# Side-chain changes at a nanobody interface with NifW

The target was the bacterial nitrogenase-stabilizing/protective protein NifW.

Target sequence: MTDDEFDLDLSELSSAEDFLDYFAIAYEPAVVQVNRLHILQRFHDYLEQVDEMPDSTQARWALHADLLKAAYQDFLASNAATEKVFRVFRMNEPRSVAVPLSDLTKQVPHAPPV

Starting nanobody, numbered sequentially along the chain: QVQLQESGGGLVQAGGSLRLSCAASGRIPTFQKMGWYRQAPGKEREFVATIRFKGRTNYADSVKGRFTISRDNAKNTVYLQMNSLKPEDTAVYYCAAYAMVPDPNTGDGIEPDYWGQGTQVTVSS

The two are predicted to dock like this:
Amino acid sequence: MTDDEFDLDLSELSSAEDFLDYFAIAYEPAVVQVNRLHILQRFHDYLEQVDEMPDSTQARWALHADLLKAAYQDFLASNAATEKVFRVFRMNEPRSVAVPLSDLTKQVPHAPPV
Amino acid sequence: QVQLQESGGGLVQAGGSLRLSCAASGRIPTFQKMGWYRQAPGKEREFVATIRFKGRTNYADSVKGRFTISRDNAKNTVYLQMNSLKPEDTAVYYCAAYAMVPDPNTGDGIEPDYWGQGTQVTVSS
């Protein structure tokens, strides 16, 4: 694979799935479905931090694969936390039902902690 | 191992059409590109067409406008639609695949990593 062919391939990839498939990175579809744009943004952020791109096409490909894998892995923990939140708040959040729709009384000075 | 299996070859009259298929089987890596090569008796194997992962194509000048390559990544299958066939197209057609990870022994991905056994195409005048 030449540098020109690699650059052309990259220019044709659009979704996170395209990139993960191209670089042969196994992934959980649920993680990617939730984090598509975040994974791609993180990947591009990591690429922008590279001071000097390797000379060989093989090394460039490997660097991209490593950075994309790192970007994907950053959201494994985030997806686990998201899934845990989903399980806890599975459409049965009683607070939204029990909260009087007169939240106009939210003059109480404290909001829930973050 | 990866195995490539061609099908769809045969005998056809000049001006006719054939569609070749090549399915990959085994523990199949994702292929950077797939393609077709051909070899007429007594000649070197020559490039016909390639298709890259997202569908970008490249054709030999001798087949451009007459042949169309396509790919189905979900099936790991590549196709060659051959129209307006000429006697000069008579050859054994080989499916080829290129691994995503470049093999130092294959150079910069110029040479295919995997080959099929070939299918005969014969175009009679």

All structures and changes in binding described here were computed by a predictive model, not measured.

## The binding loops and the target's N-terminus

The first variant combined K33->H + F53->L + G109->D. In the starting nanobody, K33 in CDR1 formed a salt bridge with target E5, F53 in CDR2 lay against target L13, D21 and Y22, and G109 in CDR3 grazed target M1. The combination was computed to be unfavorable, and the starting design remained the parent sequence. No reliable pose emerged. Losing the lysine's charge or the aromatic ring could have contributed, but the changes were not separated.

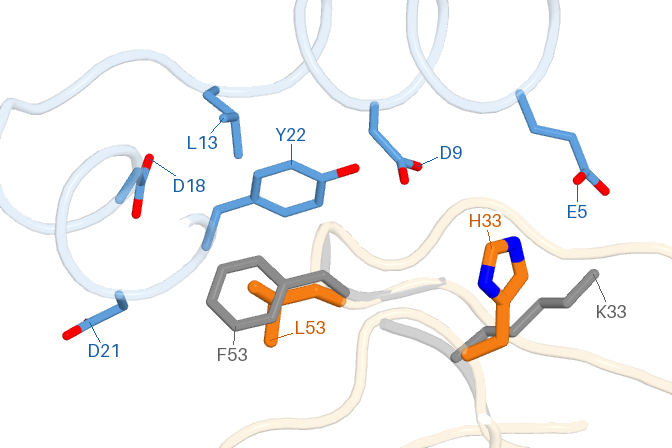
F53->L and K33->H are shown near target E5, L13, D21 and Y22, with old side chains in gray, new ones in orange and target residues in blue. Dashes in these pictures mark polar contacts in a single prediction; the text follows the consensus of the predictions, so the two can differ.

Q32->N shortened a CDR1 side chain that rested on target M1. This variant came out behind in the prediction and could not be placed with confidence. Because asparagine retains the amide, the reach of glutamine probably mattered.

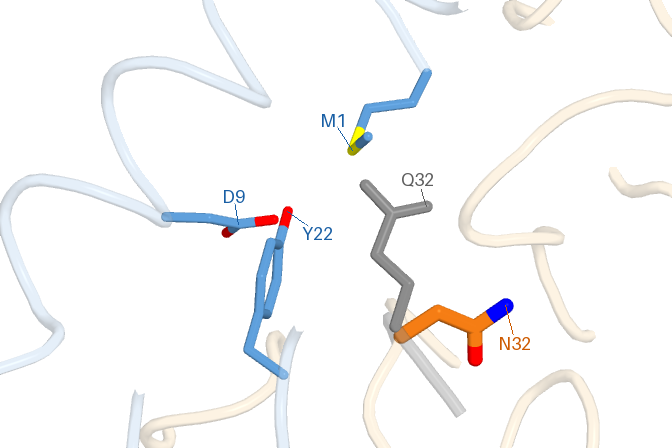
Q32->N is shown with target M1, D9 and Y22.

D108->R reversed the charge of a CDR3 residue that only brushed target M1. The change was predicted to impair binding. The pose was uncertain, and the faint original contact offered little explanation.

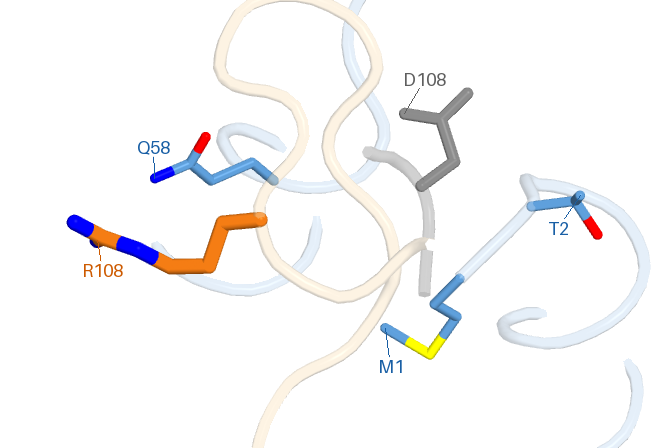
D108->R is shown with target M1, T2 and Q58.

P104->Y replaced a CDR3 proline in marginal contact with target Q58. The modelled interface improved, and this variant became the parent sequence. The tyrosine itself still scarcely reached Q58. Elsewhere, binder Q32 gained packing against target Y22, while binder M100 lost it and binder V101 loosened from target W61. Removing the proline's backbone constraint may have let the loops settle differently.

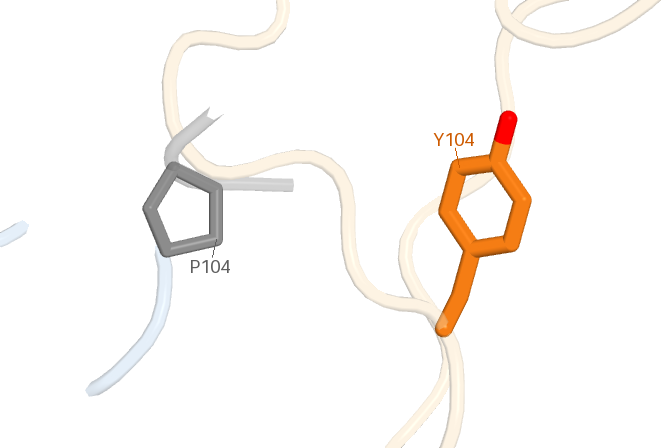
P104->Y is shown with no target residue close enough to be drawn.

Q32->N was then made in the new parent sequence, where the glutamine contacted target Y22 as well as M1. The modelled interface deteriorated sharply, leaving no dependable pose. The larger penalty was consistent with a broader role for the full-length side chain.

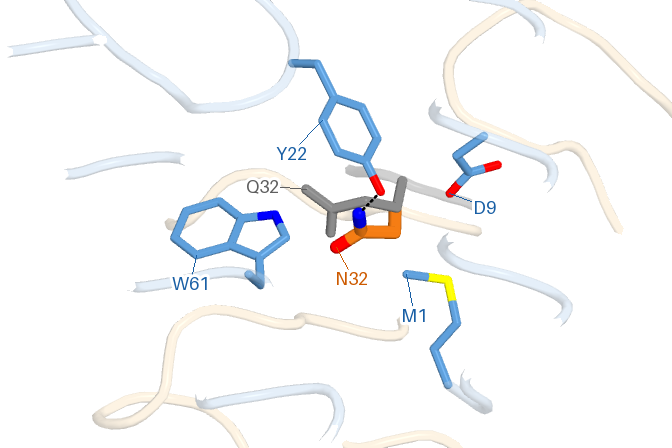
Q32->N is shown among target M1, D9, Y22 and W61.

## The acidic helix and the surface around target W61

R56->E reversed the charge of a CDR2 arginine that lay against target E12 and formed a salt bridge with it. The change was computed to be strongly unfavorable. No confident placement was obtained, but replacing an ion pair with repulsion between carboxylates was a likely cause.

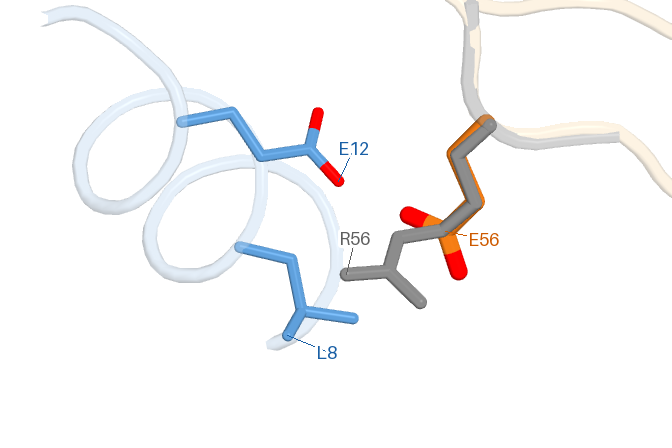
R56->E is shown beside target L8 and E12.

The next variant carried M100->Y + T106->L + D108->Y, all in CDR3. M100 had nestled against target M1, Q58 and W61, T106 had skimmed target Q58, and D108 had shared a backbone-to-backbone hydrogen bond with target M1. The variant came out far behind in the prediction, without a trustworthy pose. Bulkier side chains may have crowded the loop, although no single change could be blamed.

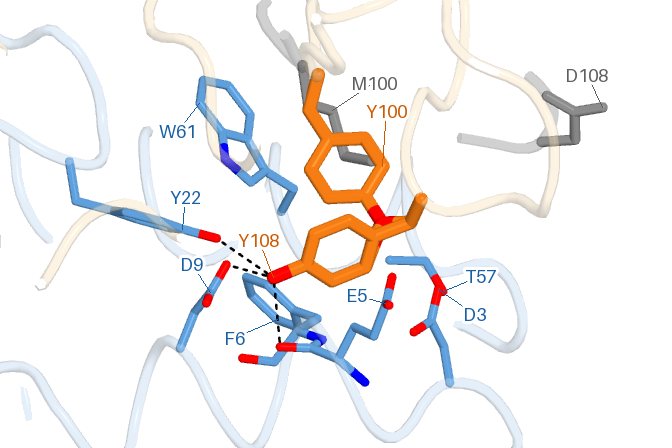
M100->Y and D108->Y are shown with target residues including E5, F6, Y22 and W61.

R52->H + V101->S + D108->V altered CDR2 and CDR3 together. R52 had formed salt bridges with target E5 and D9, V101 had lightly touched target Q58 and W61, and D108 had made its backbone bond to target M1. Together, these changes were predicted to impair binding severely. With the pose unresolved, lost charge pairing could not be distinguished from a disturbed CDR3.

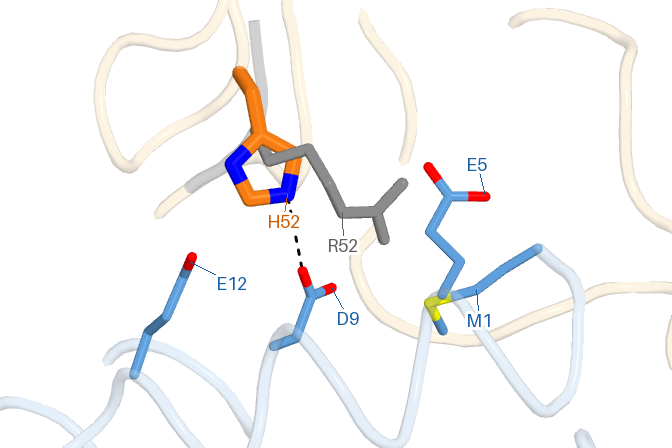
R52->H is shown with target M1, E5, D9 and E12.

T30->P + G109->A + P112->T changed CDR1 and CDR3. T30 had hydrogen-bonded to the backbone of target D21 and leaned on Y22, G109 had made a backbone hydrogen bond with target M1, and binder P112 had no persistent target contact. The modelled interface improved greatly, and all three changes entered the parent sequence.

P30 now met target A24, A109 lay against target Q58 and W61, and T112 still had no steady partner. Binder Y98 gained packing against target M1, and binder E111 bonded to the backbone of that residue. Meanwhile, target E5 lost its salt bridge with binder K33 and its packing with binder R52. A better-seated CDR3, with the alanine methyl against the tryptophan, was a plausible explanation, but the gain could be assigned only to the set.

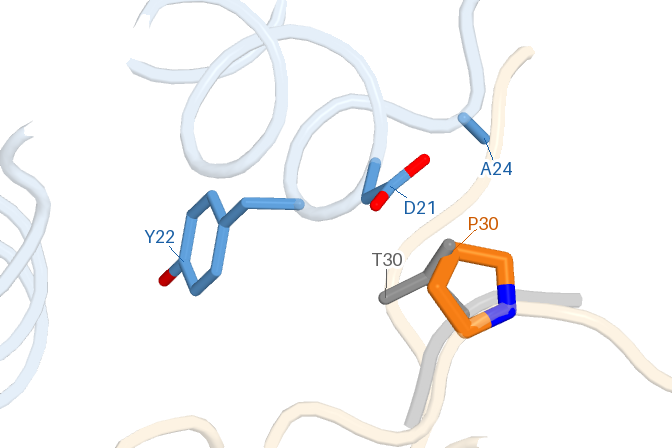
T30->P is shown with target D21, Y22 and A24.

## The target surface from E12 to A24

P30->F put an aromatic ring in place of the proline that contacted target A24. Predicted binding was essentially unchanged, and the proline was retained. The phenylalanine lay against target D21 instead, apparently trading one contact for a comparable one.

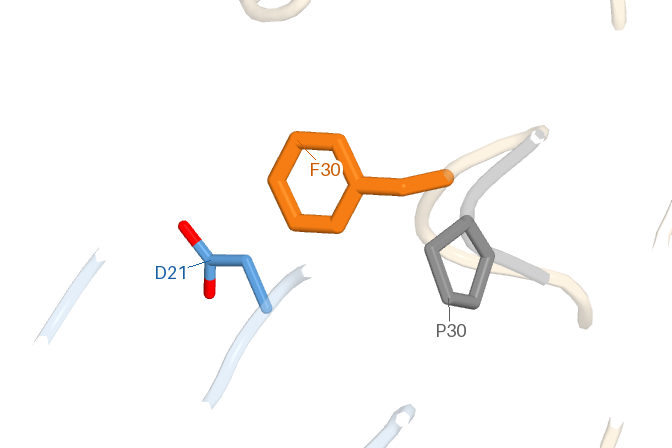
P30->F is shown beside target D21.

P30->A exchanged the same proline, next to target A24, for a smaller and less constrained residue. The variant came out level in the prediction and was not adopted. Alanine only grazed target D21, Y22 and A24, suggesting that neither close packing nor the proline ring was essential here.

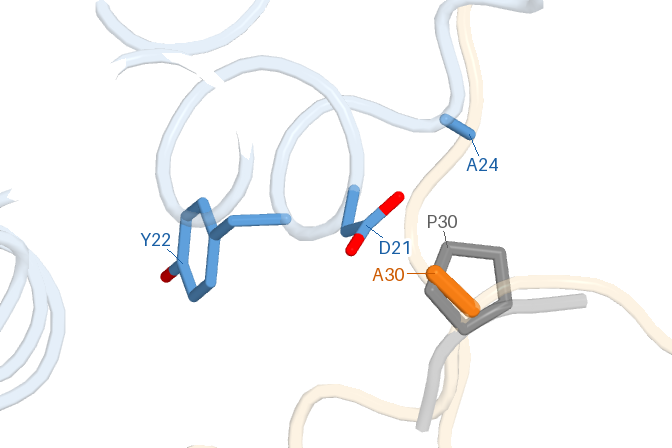
P30->A is shown with target D21, Y22 and A24.

K54->L removed the charge from a CDR2 residue that ran along target E12, L13 and D18 and formed a salt bridge with D18. The change was computed to be unfavorable. Leucine preserved the contacts with E12 and L13 but not with D18. In addition, binder V101 gained packing with target A24, and binder A109 lost it with target Q58. Hydrophobic contact alone seemed unable to replace the ion pair.

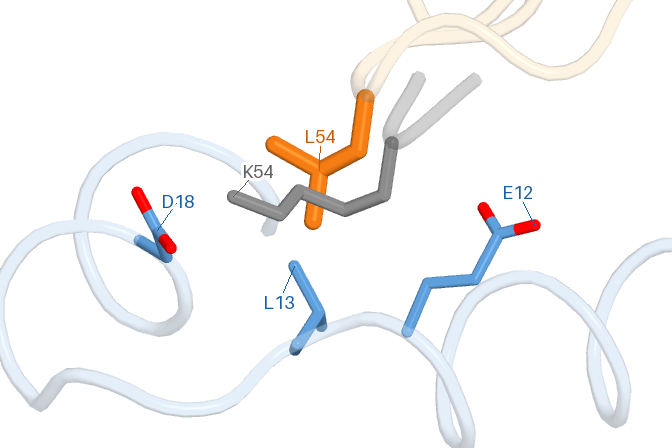
K54->L is shown with target E12, L13 and D18.

P30->Y substituted a phenolic side chain for the proline resting on target A24. The modelled interface was about as good as before, so the parent sequence stood. Like phenylalanine, tyrosine contacted target D21, and its hydroxyl brought no evident advantage.

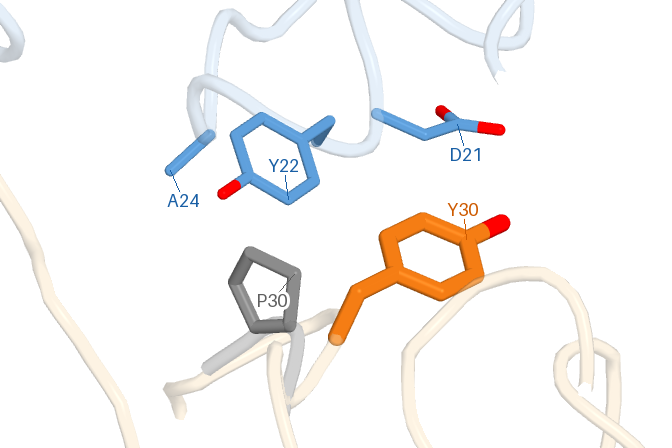
P30->Y is shown near target D21, Y22 and A24.

## CDR3 along the helix bearing target Q58

E111->L replaced a binder glutamate that hydrogen-bonded to the backbone of target M1 and lay against target Q58. This variant came out behind in the prediction. Leucine made only glancing contact with either residue, and binder Y98 lost its packing with M1, although binder R52 regained packing with target E5. The carboxylate's hydrogen bond, which a leucine side chain cannot make, probably helped hold the target's N-terminus against CDR3.

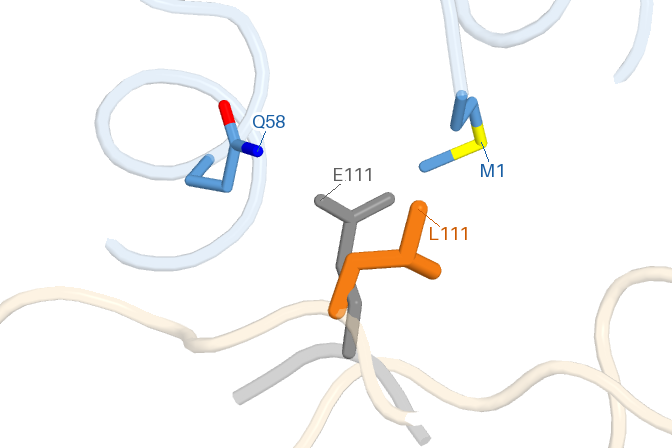
E111->L is shown with target M1 and Q58.

D108->G removed a CDR3 side chain from a position that now only skimmed target A62. The change was predicted to improve binding and was carried into the parent sequence. Glycine remained barely in touch with A62, but the pose shifted. Binder V101 gained packing with target A24 and binder Y104 with target K69, while binder M100 and A109 lost theirs with target Q58. Since arginine here had been unfavorable in an earlier parent sequence, glycine's small size or backbone freedom seemed a likelier explanation than simply losing the negative charge.

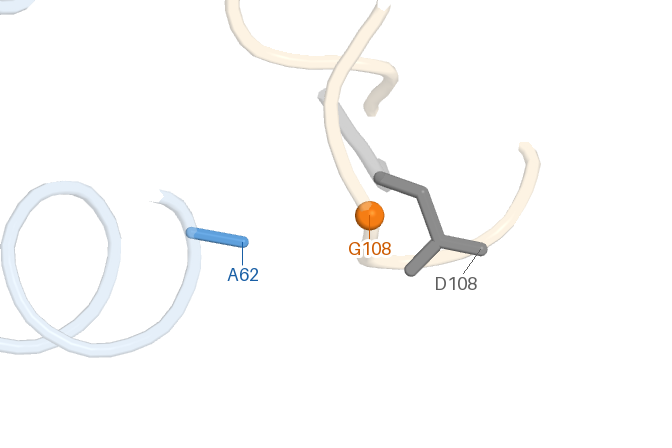
D108->G is shown near target A62.

## CDR2 between target E5 and Y22

R52->H, this time alone, replaced the arginine that formed salt bridges with target E5 and D9. The change was computed to be roughly neutral, and arginine was kept. In a shifted pose, histidine lay against E5 and hydrogen-bonded to D9, while binder Q32 regained target M1 and binder K33 recovered its salt bridge with E5. These contacts may have compensated for the lost charge. The result hinted that histidine alone had not caused the earlier triple variant's decline, although the parent sequences differed.

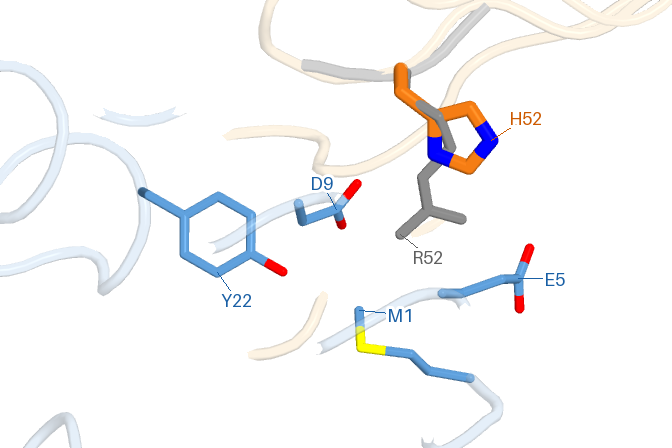
R52->H is shown with target M1, E5, D9 and Y22.

F53->N placed a small amide where the binder's ring had covered target L13, D21 and Y22. The modelled interface deteriorated, and the change was discarded. The pose moved, asparagine held on to Y22 alone, and binder K54 lost its packing with target D18. The broad nonpolar ring was probably needed to span this patch.

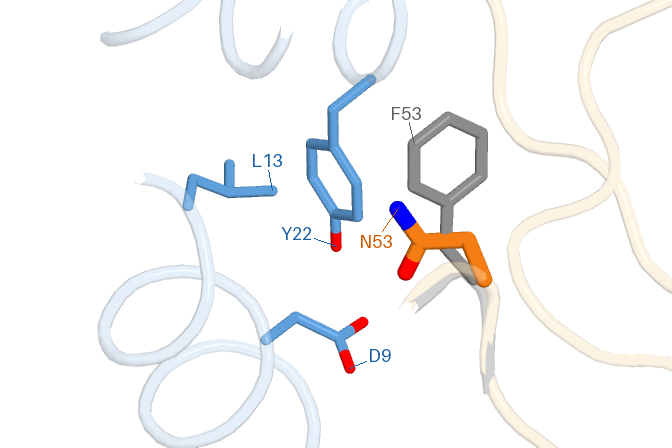
F53->N is shown with target D9, L13 and Y22.

## The interface as a whole

The best design carried T30->P + P104->Y + D108->G + G109->A + P112->T. It came out far ahead of the starting nanobody in the prediction, with a confidently modelled interface.

Final sequence: QVQLQESGGGLVQAGGSLRLSCAASGRIPPFQKMGWYRQAPGKEREFVATIRFKGRTNYADSVKGRFTISRDNAKNTVYLQMNSLKPEDTAVYYCAAYAMVPDYNTGGAIETDYWGQGTQVTVSS

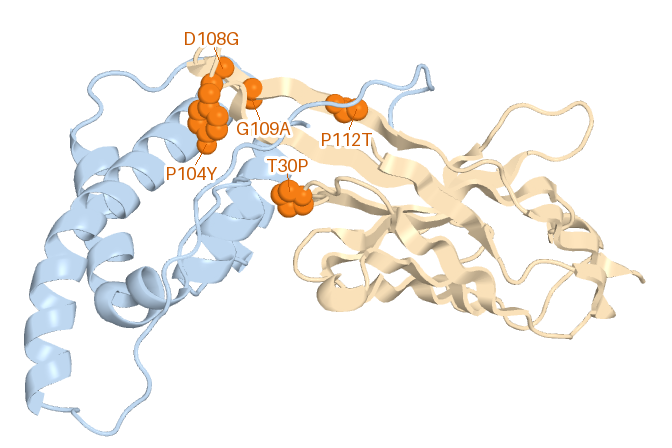
The final complex is shown with the target in pale blue, the binder in pale orange and the side chains that differ from the start as orange spheres.

The predictions favored a CDR2 with positive side chains around an aromatic one: K54 paired with target D18, R56 with target D9 and E12, and F53 covering target L13, D21 and Y22. Binder position 52, facing target E5 and D9, accepted arginine or histidine. In CDR1, they favored glutamine at 32, which packed against target Y22 and bonded to its backbone, whereas position 30 tolerated proline, alanine or an aromatic residue.

In CDR3, the favored design placed M100, P102 and A109 against target W61, V101 against target A24, and Y104 against target K69. Binder Y98, M100 and the hydrogen-bonding E111 held target M1, and glycine was preferred at 108. Framework W115 added packing against target A111 and P112. The predictions argued against shortening binder Q32, shrinking F53, making K54 or E111 nonpolar, reversing the charge of R56, or placing a bulky residue such as arginine at 108.